Mutating a nanobody against a Bacillaceae cupin domain

The starting design is a nanobody that lays all three of its binding loops, CDR1, CDR2 and CDR3, against the strands and neighboring loops of its target, a cupin domain-containing protein from Bacillaceae. Every structure and binding effect described here is computed, not measured.

Starting nanobody: QVQLQESGGGLVQAGGSLRLSCAASGTIFRIYLDGWYRQAPGKEREFVAAIIIGGYTDYADSVKGRFTISRDNAKNTVYLQMNSLKPEDTAVYYCAVNTNGIVSRDNYDYWGQGTQVTVSS

Target, possibly one domain of a larger protein: MDNPLFTPFLVVLNPGENQGNNITHKGQEFLYVIEGTLTVQIDQEGYILRRFDSIFLDSSKPHYWLNKTEKAVKFLCVTAEGE

Co-folded model of the target and the binder:
């Protein structure tokens, strides 16, 4: 597959990792939590995703994913960049 | 088969700045994670900074606020802007990438050869 429309990848965040600020990028993003609890900030709202929860977001809005727990969180991230 | 080449190292006075580059070449479908690590003589290699595809960044406490990681997707190149350099930043700096899509801080499948950074007092 040479020019995919989607970029899927798995992320494991340990406590205290990924301490940046909100970002924006072109396109859309889908998140699906496999294990643990993920906090997703979109604009000024926070969303708590537990195991098997998902969210679909417009990546052009300021957003970030954080691990605010004391255990690792594992989640699938699928990004798509629009034209 | 991915090859990584660091550049931009050198000798600099304390308080100065350097910008490291890491160019990736070879057969690359996607880079999901770029990392910078450093190793001073007699010490273990330590984490410096990482950037996940999309722009998510993380830094070691010792460099936070002074170093900035960034990526140029068109050039498959990751950068480390190092400001306010201190003698304790002296080390060989290595870049690393994850191309397998299982992203965690310690999961890199290719490493560069290293570039020397020396900060004199």

Residues are numbered sequentially along each chain, not by an antibody scheme. CDR1 rests near the target's N-terminus, reaching Thr7 and Phe9. CDR2 covers the target's Phe9, Tyr64 and Trp65, while CDR3 pairs its backbone with target Leu10 and Val12 and forms a salt bridge to target Glu17. Each candidate is a mutant of the incumbent, the best nanobody so far, and is judged against it.

1. What happens with tryptophan in place of Tyr32, valine in place of Ile52 and lysine in place of Tyr56? Prediction: The candidate is strongly disfavored by the calculation. In the incumbent, Tyr32 of CDR1 and Ile52 of CDR2 both touch target Phe9, while the binder's Tyr56 combines ring packing with hydrogen bonds to target Glu29, His63 and Trp65. The mutant has no reliable pose, and the blame cannot be divided among its mutations.

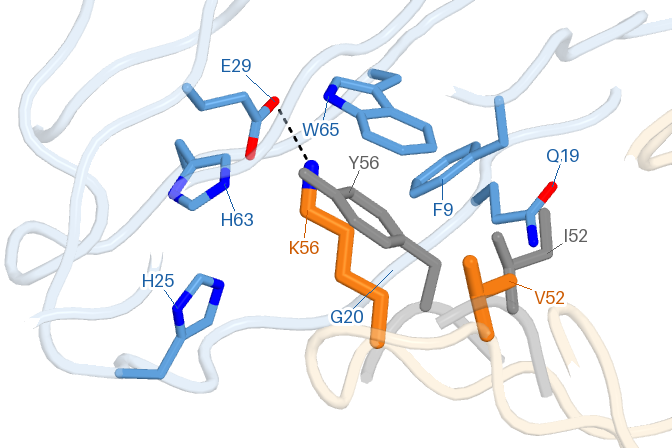
Lysine in place of Tyr56 and valine in place of Ile52, with old side chains gray, new ones orange, and target residues, including Phe9, Glu29 and Trp65, blue. Here and below, any dashes link polar atoms that lie close in one sampled model; the text counts only contacts that most of the models share.

2. How about leucine in place of Ile53 and serine in place of Gly54, both in CDR2? Prediction: The pair is predicted to impair binding severely. Ile53 ordinarily leans on target Phe9, and the glycine just grazes target Ile23 and His25. No convincing complex emerges; altered branching or lost backbone freedom could be responsible.

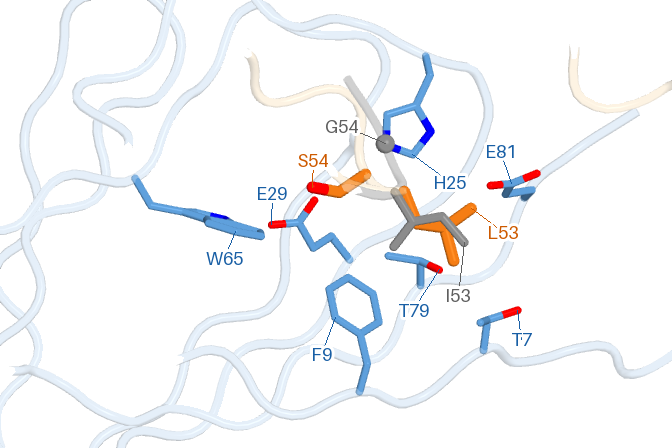
Serine in place of Gly54 and leucine in place of Ile53, near target Phe9, His25 and Trp65.

3. What follows from leucine in place of Tyr32, aspartate in place of Gly101 and isoleucine in place of Arg105? Prediction: These mutations are computed to be highly unfavorable, leaving the pose uncertain. Isoleucine cannot keep the salt bridge from CDR3 to target Glu17, and leucine removes a ring beside target Phe9. Aspartate may also bury a charge where the loop's backbone bonds to target Leu10.

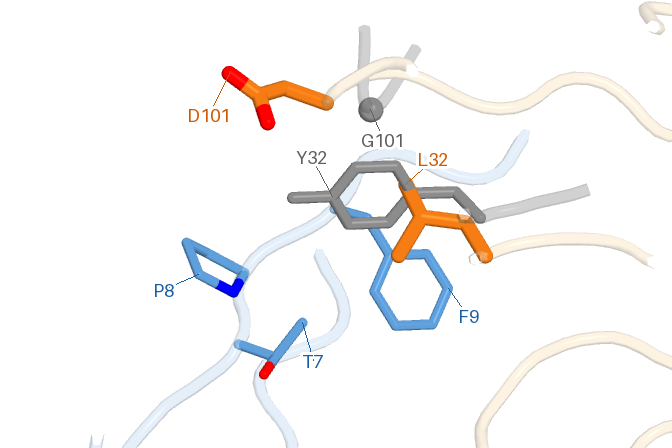
Leucine in place of Tyr32 and aspartate in place of Gly101, beside target Thr7, Pro8 and Phe9.

4. What of phenylalanine in place of Tyr32, arginine in place of Gly55 and methionine in place of Gly101? Prediction: This candidate is predicted to bind more tightly and becomes the incumbent. Where Gly55 hardly reached target Ile23, the arginine lies against target His25 and forms a salt bridge with target Glu81. Met101 keeps the backbone bond to target Leu10 and adds packing on target Phe9, which the binder's Phe32 still touches. Elsewhere, the binder's Tyr56 switches a hydrogen bond from target Trp65 to His25, and its Asp106 gains one to target Asn14. Filling the space beside the glycines plausibly helps, though no single mutation can take the credit.

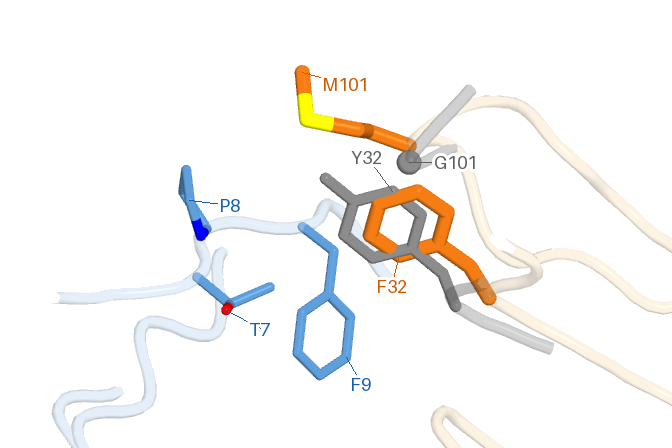
Phenylalanine in place of Tyr32 and methionine in place of Gly101, beside target Thr7, Pro8 and Phe9.

5. What does serine in place of Tyr56 do alone? Prediction: The nanobody is predicted to bind far more weakly, with no dependable pose. The tyrosine nestles against target Ile23, Tyr64 and Trp65 and hydrogen-bonds to target His25, Glu29 and His63. Serine also has a hydroxyl, but presumably lacks both the reach and the surface for this job.

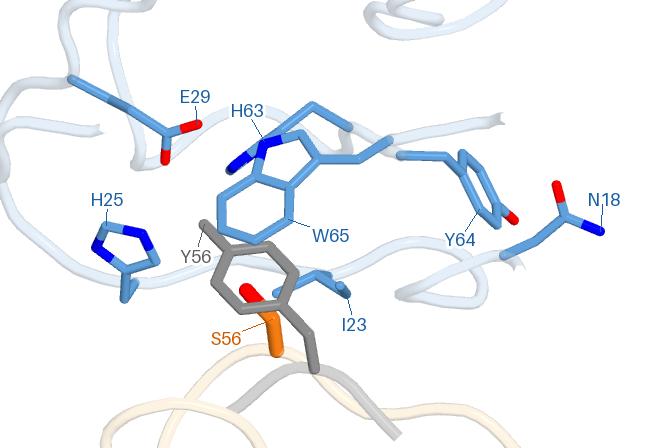
Serine in place of Tyr56, among target Ile23, His25, Glu29, His63, Tyr64 and Trp65.

6. And asparagine in place of Asp106, in CDR3? Prediction: The mutation is computed to be roughly neutral, so the incumbent stays. Either side chain hydrogen-bonds to target Asn14, suggesting that this contact needs no charge. The binder's Tyr56 also trades its bond to target His25 for one to Trp65.

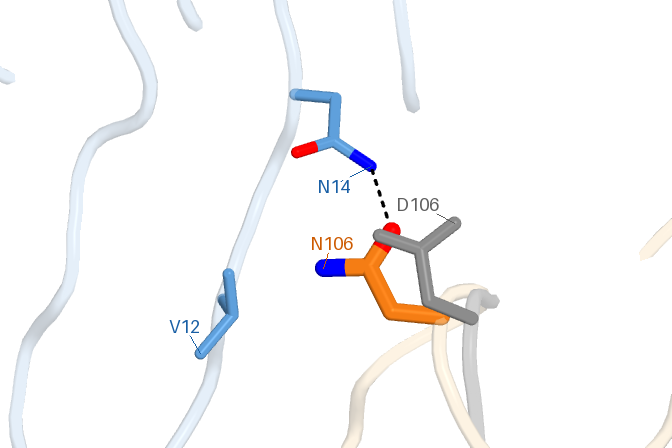
Asparagine in place of Asp106, near target Val12 and Asn14.

7. How does CDR2 take methionine in place of Ile53 and proline in place of Arg55? Prediction: The combination is heavily disfavored by the calculation. Ile53 sits against target Thr7 and Phe9, and the arginine pairs with target Glu81. Proline forfeits that salt bridge and may distort the loop, although the mutant cannot be placed well enough to tell.

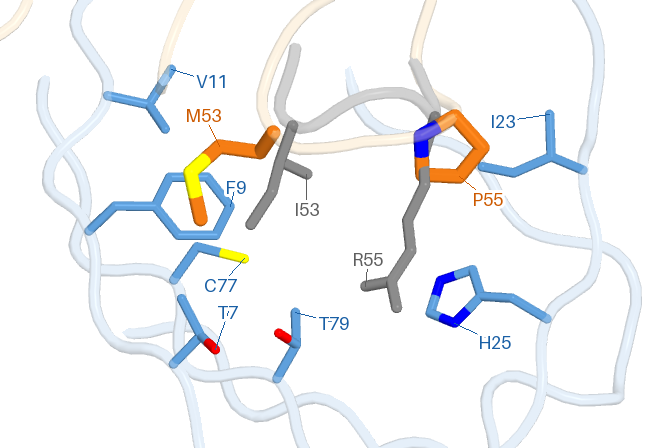
Proline in place of Arg55 and methionine in place of Ile53, overlaid on the incumbent's pose near target Thr7, Phe9 and His25.

8. What comes of valine in place of Ile53 and asparagine in place of Arg105? Prediction: Together they are predicted to impair binding greatly, and no clear pose is found. Valine offers less hydrophobic surface to target Phe9, and short, neutral asparagine cannot form the salt bridge to target Glu17. Either loss could matter.

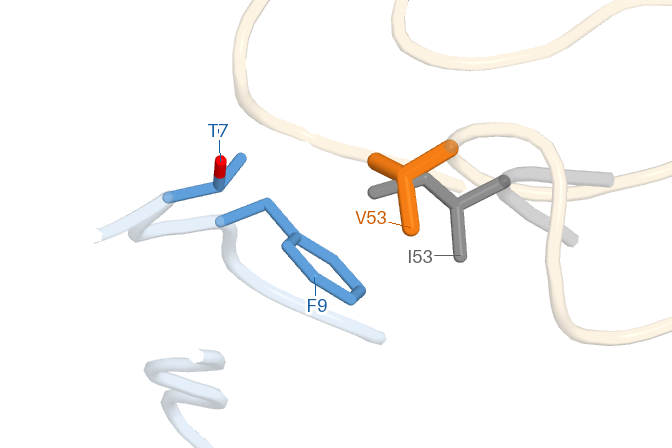
Valine in place of Ile53, beside target Thr7 and Phe9.

9. What is the effect of leucine in place of Ile52? Prediction: It is computed to be very unfavorable. The incumbent's isoleucine rests on target Trp65, whereas the mutant has no trustworthy placement. Since these side chains are equal in size and both hydrophobic, shape is the likely issue: isoleucine branches closer to the backbone.

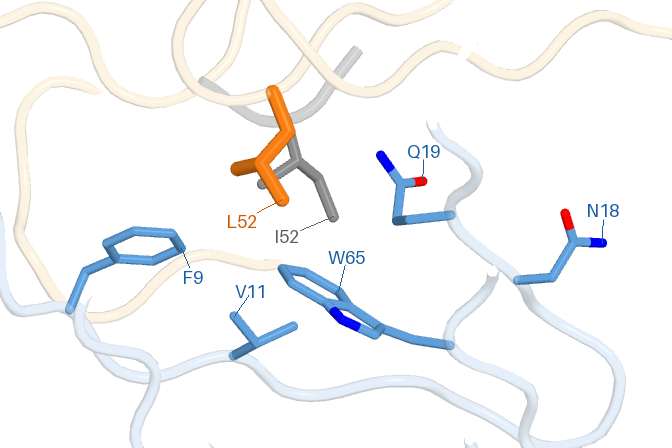
Leucine in place of Ile52, near target Phe9, Val11 and Trp65.

10. What if we put leucine in place of Phe32, leucine in place of Ile53 and glutamine in place of Arg55? Prediction: The resulting design is predicted to bind much more weakly. The leucines reshape side chains that meet target Phe9, and glutamine removes the charge facing target Glu81. With the new pose unresolved, these remain possible causes only.

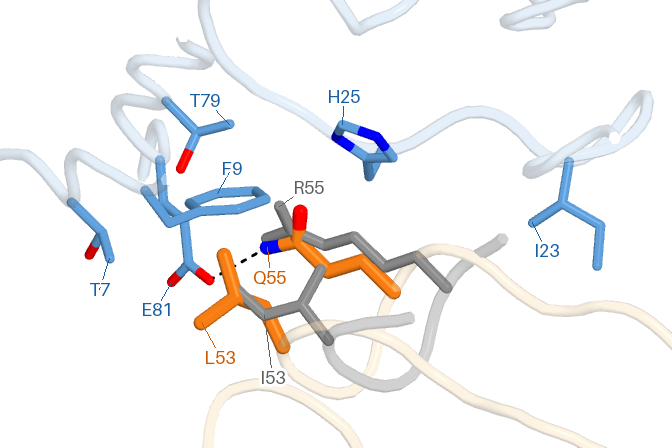
Glutamine in place of Arg55 and leucine in place of Ile53, near target Phe9, His25 and Glu81.

11. How does asparagine in place of Asp58 fare? Prediction: This CDR2 mutation is strongly disfavored by the calculation and yields no credible complex. Asp58 lies against target Asn18 and Gln19 and hydrogen-bonds to their backbone. A carboxylate is a stronger acceptor for backbone NH groups than an amide is, which may explain the difference.

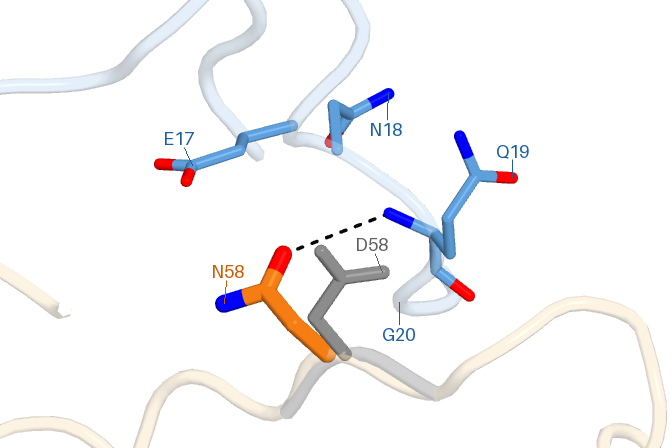
Asparagine in place of Asp58, beside target Glu17, Asn18, Gln19 and Gly20.

12. What about methionine in place of Ile102, in CDR3? Prediction: Binding is predicted to be essentially unchanged, and the incumbent is kept. Isoleucine only brushes target Leu10, while methionine settles against target Leu10 and Lys74. The added contact brings no evident gain, perhaps because ordering a flexible side chain has its own cost.

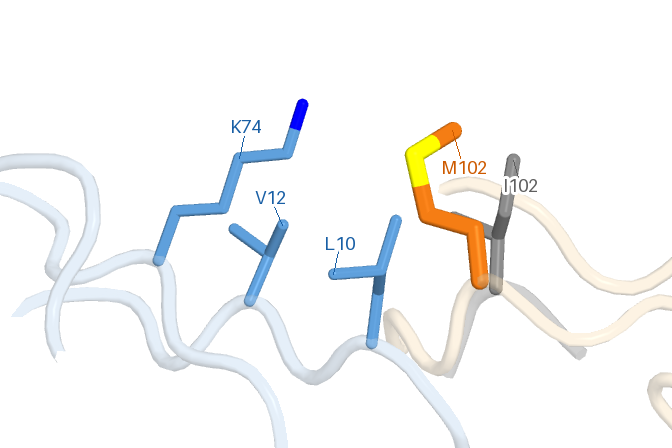
Methionine in place of Ile102, near target Leu10, Val12 and Lys74.

13. And next door, alanine in place of Val103? Prediction: The mutation is predicted to improve binding greatly, giving a new incumbent. Alanine retains the backbone hydrogen bonds to target Leu10 and Val12 and the packing on target Val11, and now meets target Phe9 too. In CDR1, Phe29 picks up contact with target Pro4. A smaller side chain may let CDR3 seat more comfortably along the strand, though the contacts alone hardly explain so large a gain.

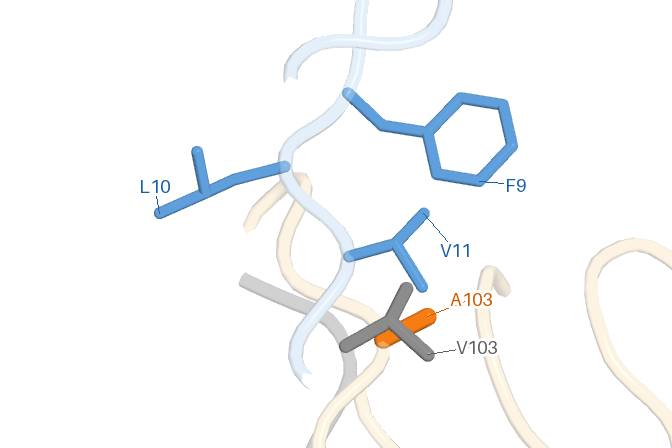
Alanine in place of Val103, beside target Phe9, Leu10 and Val11.

14. What results from valine in place of Ile53, asparagine in place of Asp58 and phenylalanine in place of Arg105? Prediction: The set is computed to be highly unfavorable, with no settled pose. It trims a side chain touching target Phe9, neutralizes the partner of target Asn18 and Gln19, and removes the salt bridge to target Glu17. Given candidate 11, the asparagine might suffice to explain this.

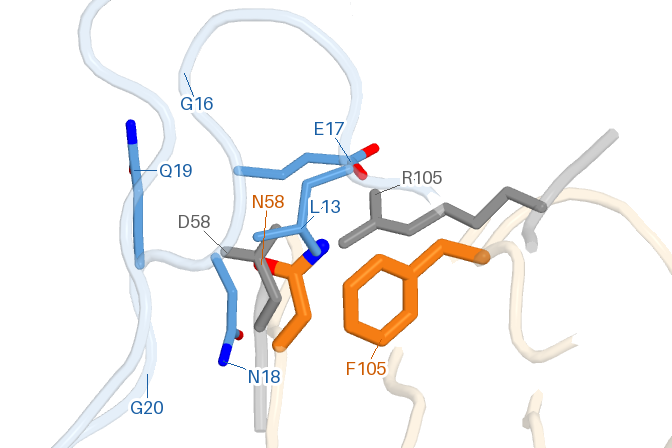
Asparagine in place of Asp58 and phenylalanine in place of Arg105, near target Glu17, Asn18 and Gln19.

15. How does the design respond to valine in place of Asp58? Prediction: It is predicted to bind far more weakly and cannot be reliably positioned. Valine's side chain has no way to hydrogen-bond to the backbone of target Asn18 and Gln19. Taken with the asparagine result, this suggests that the carboxylate itself matters.

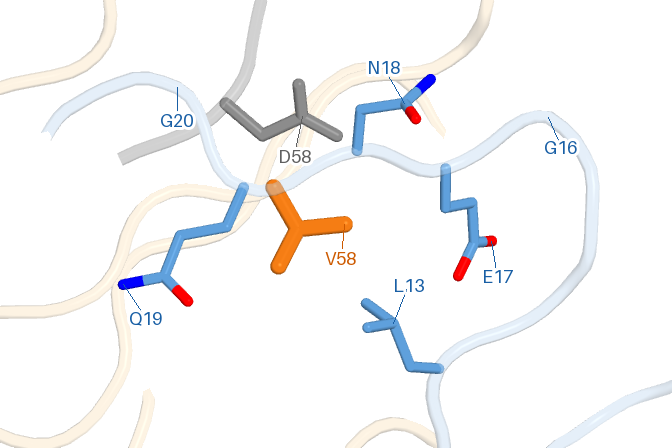
Valine in place of Asp58, near target Glu17, Asn18 and Gln19.

16. What happens with histidine in place of Arg55 and isoleucine in place of Tyr56? Prediction: The pair is sharply disfavored by the calculation, and its pose is indeterminate. Histidine, shorter and mostly uncharged, is probably a poor partner for target Glu81. Isoleucine is hydrophobic but cannot reproduce the tyrosine's hydrogen bonds to target His25, Glu29 and His63.

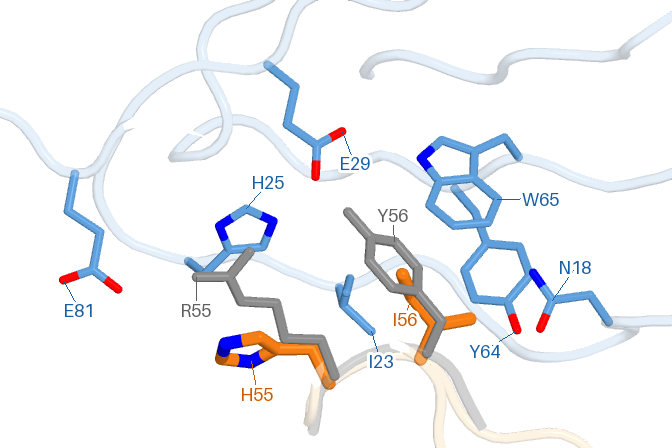
Isoleucine in place of Tyr56 and histidine in place of Arg55, overlaid on the incumbent's pose near target His25, Glu29, Trp65 and Glu81.

17. What of aspartate in place of Ile102 and methionine in place of Arg105? Prediction: These mutations are predicted to impair binding severely. Methionine keeps much of arginine's length but none of the charge that pairs with target Glu17, and aspartate puts a charge where isoleucine skims target Leu10. Both are plausible causes, but there is no firm pose to inspect.

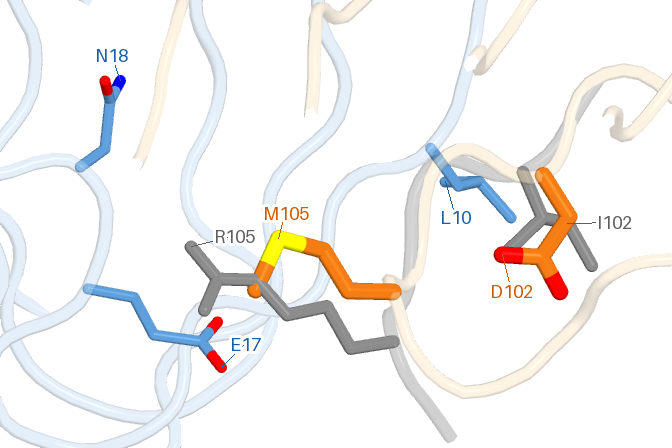
Methionine in place of Arg105 and aspartate in place of Ile102, near target Leu10, Glu17 and Asn18.

18. How about valine in place of Ile102 and aspartate in place of Ser104? Prediction: The candidate is favored by the calculation and takes over as incumbent. Valine stays peripheral, glancing off target Phe9 as well as Leu10, and aspartate rests on target Val12 just as serine did. These similar contacts do not explain the gain or show which mutation supplies it.

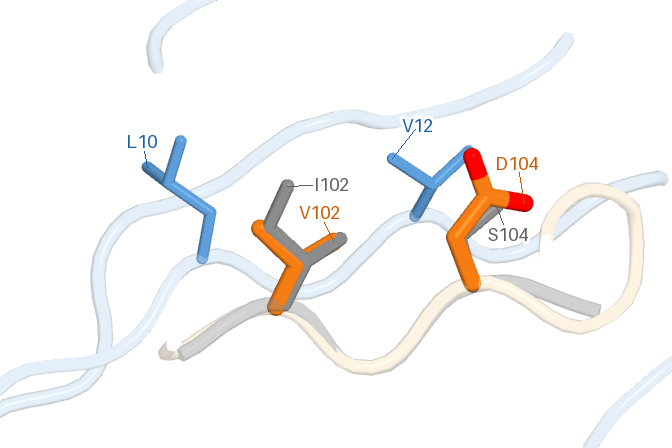
Aspartate in place of Ser104 and valine in place of Ile102, beside target Leu10 and Val12.

19. What follows from leucine in place of Ile53, serine in place of Val102 and alanine in place of Arg105? Prediction: This design is predicted to bind much more weakly, so the incumbent stands. No pose is secure. Since the valine makes little contact, the likelier causes are the lost salt bridge to target Glu17 and the altered shape against target Phe9.

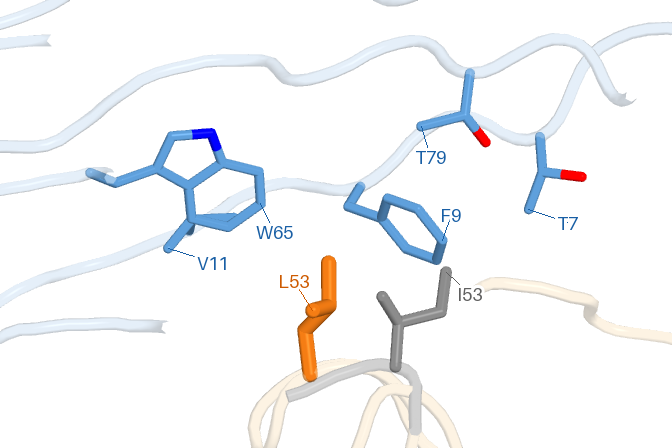
Leucine in place of Ile53, near target Thr7, Phe9 and Trp65.

The best design overall is candidate 18, which has a confidently modelled interface and is predicted to bind far more tightly than the start. It carries phenylalanine in place of Tyr32, arginine in place of Gly55, methionine in place of Gly101, valine in place of Ile102, alanine in place of Val103 and aspartate in place of Ser104.

Final nanobody: QVQLQESGGGLVQAGGSLRLSCAASGTIFRIFLDGWYRQAPGKEREFVAAIIIGRYTDYADSVKGRFTISRDNAKNTVYLQMNSLKPEDTAVYYCAVNTNMVADRDNYDYWGQGTQVTVSS

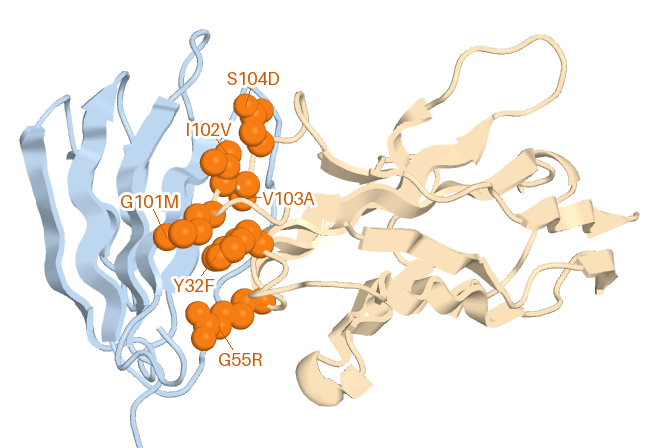
The whole final complex, with the target pale blue, the nanobody pale orange and the side chains that differ from the start as orange spheres.

What, then, does this target want from a binder? The predictions favor a closely fitted hydrophobic cover over target Phe9 and Trp65, supplied by the binder's Phe32, Ile52, Ile53 and Met101. In CDR2 they favor tyrosine at 56, for both packing and hydrogen bonding, and aspartate at 58, facing a target loop's backbone. In CDR3 they favor a small alanine at 103, where the backbone pairs with a target strand. Arginines at binder positions 55 and 105 complement target Glu81 and Glu17, although neither is mutated in isolation.

There is some latitude at binder position 102, among hydrophobic side chains, and at 106, between acid and amide. The calculations argue against shrinking Tyr56 to serine, neutralizing Asp58 or moving the branch of Ile52. They also disfavor every combination that replaces Ile53, Arg55 or Arg105, so those binder residues are best kept, even though their individual contributions remain uncertain.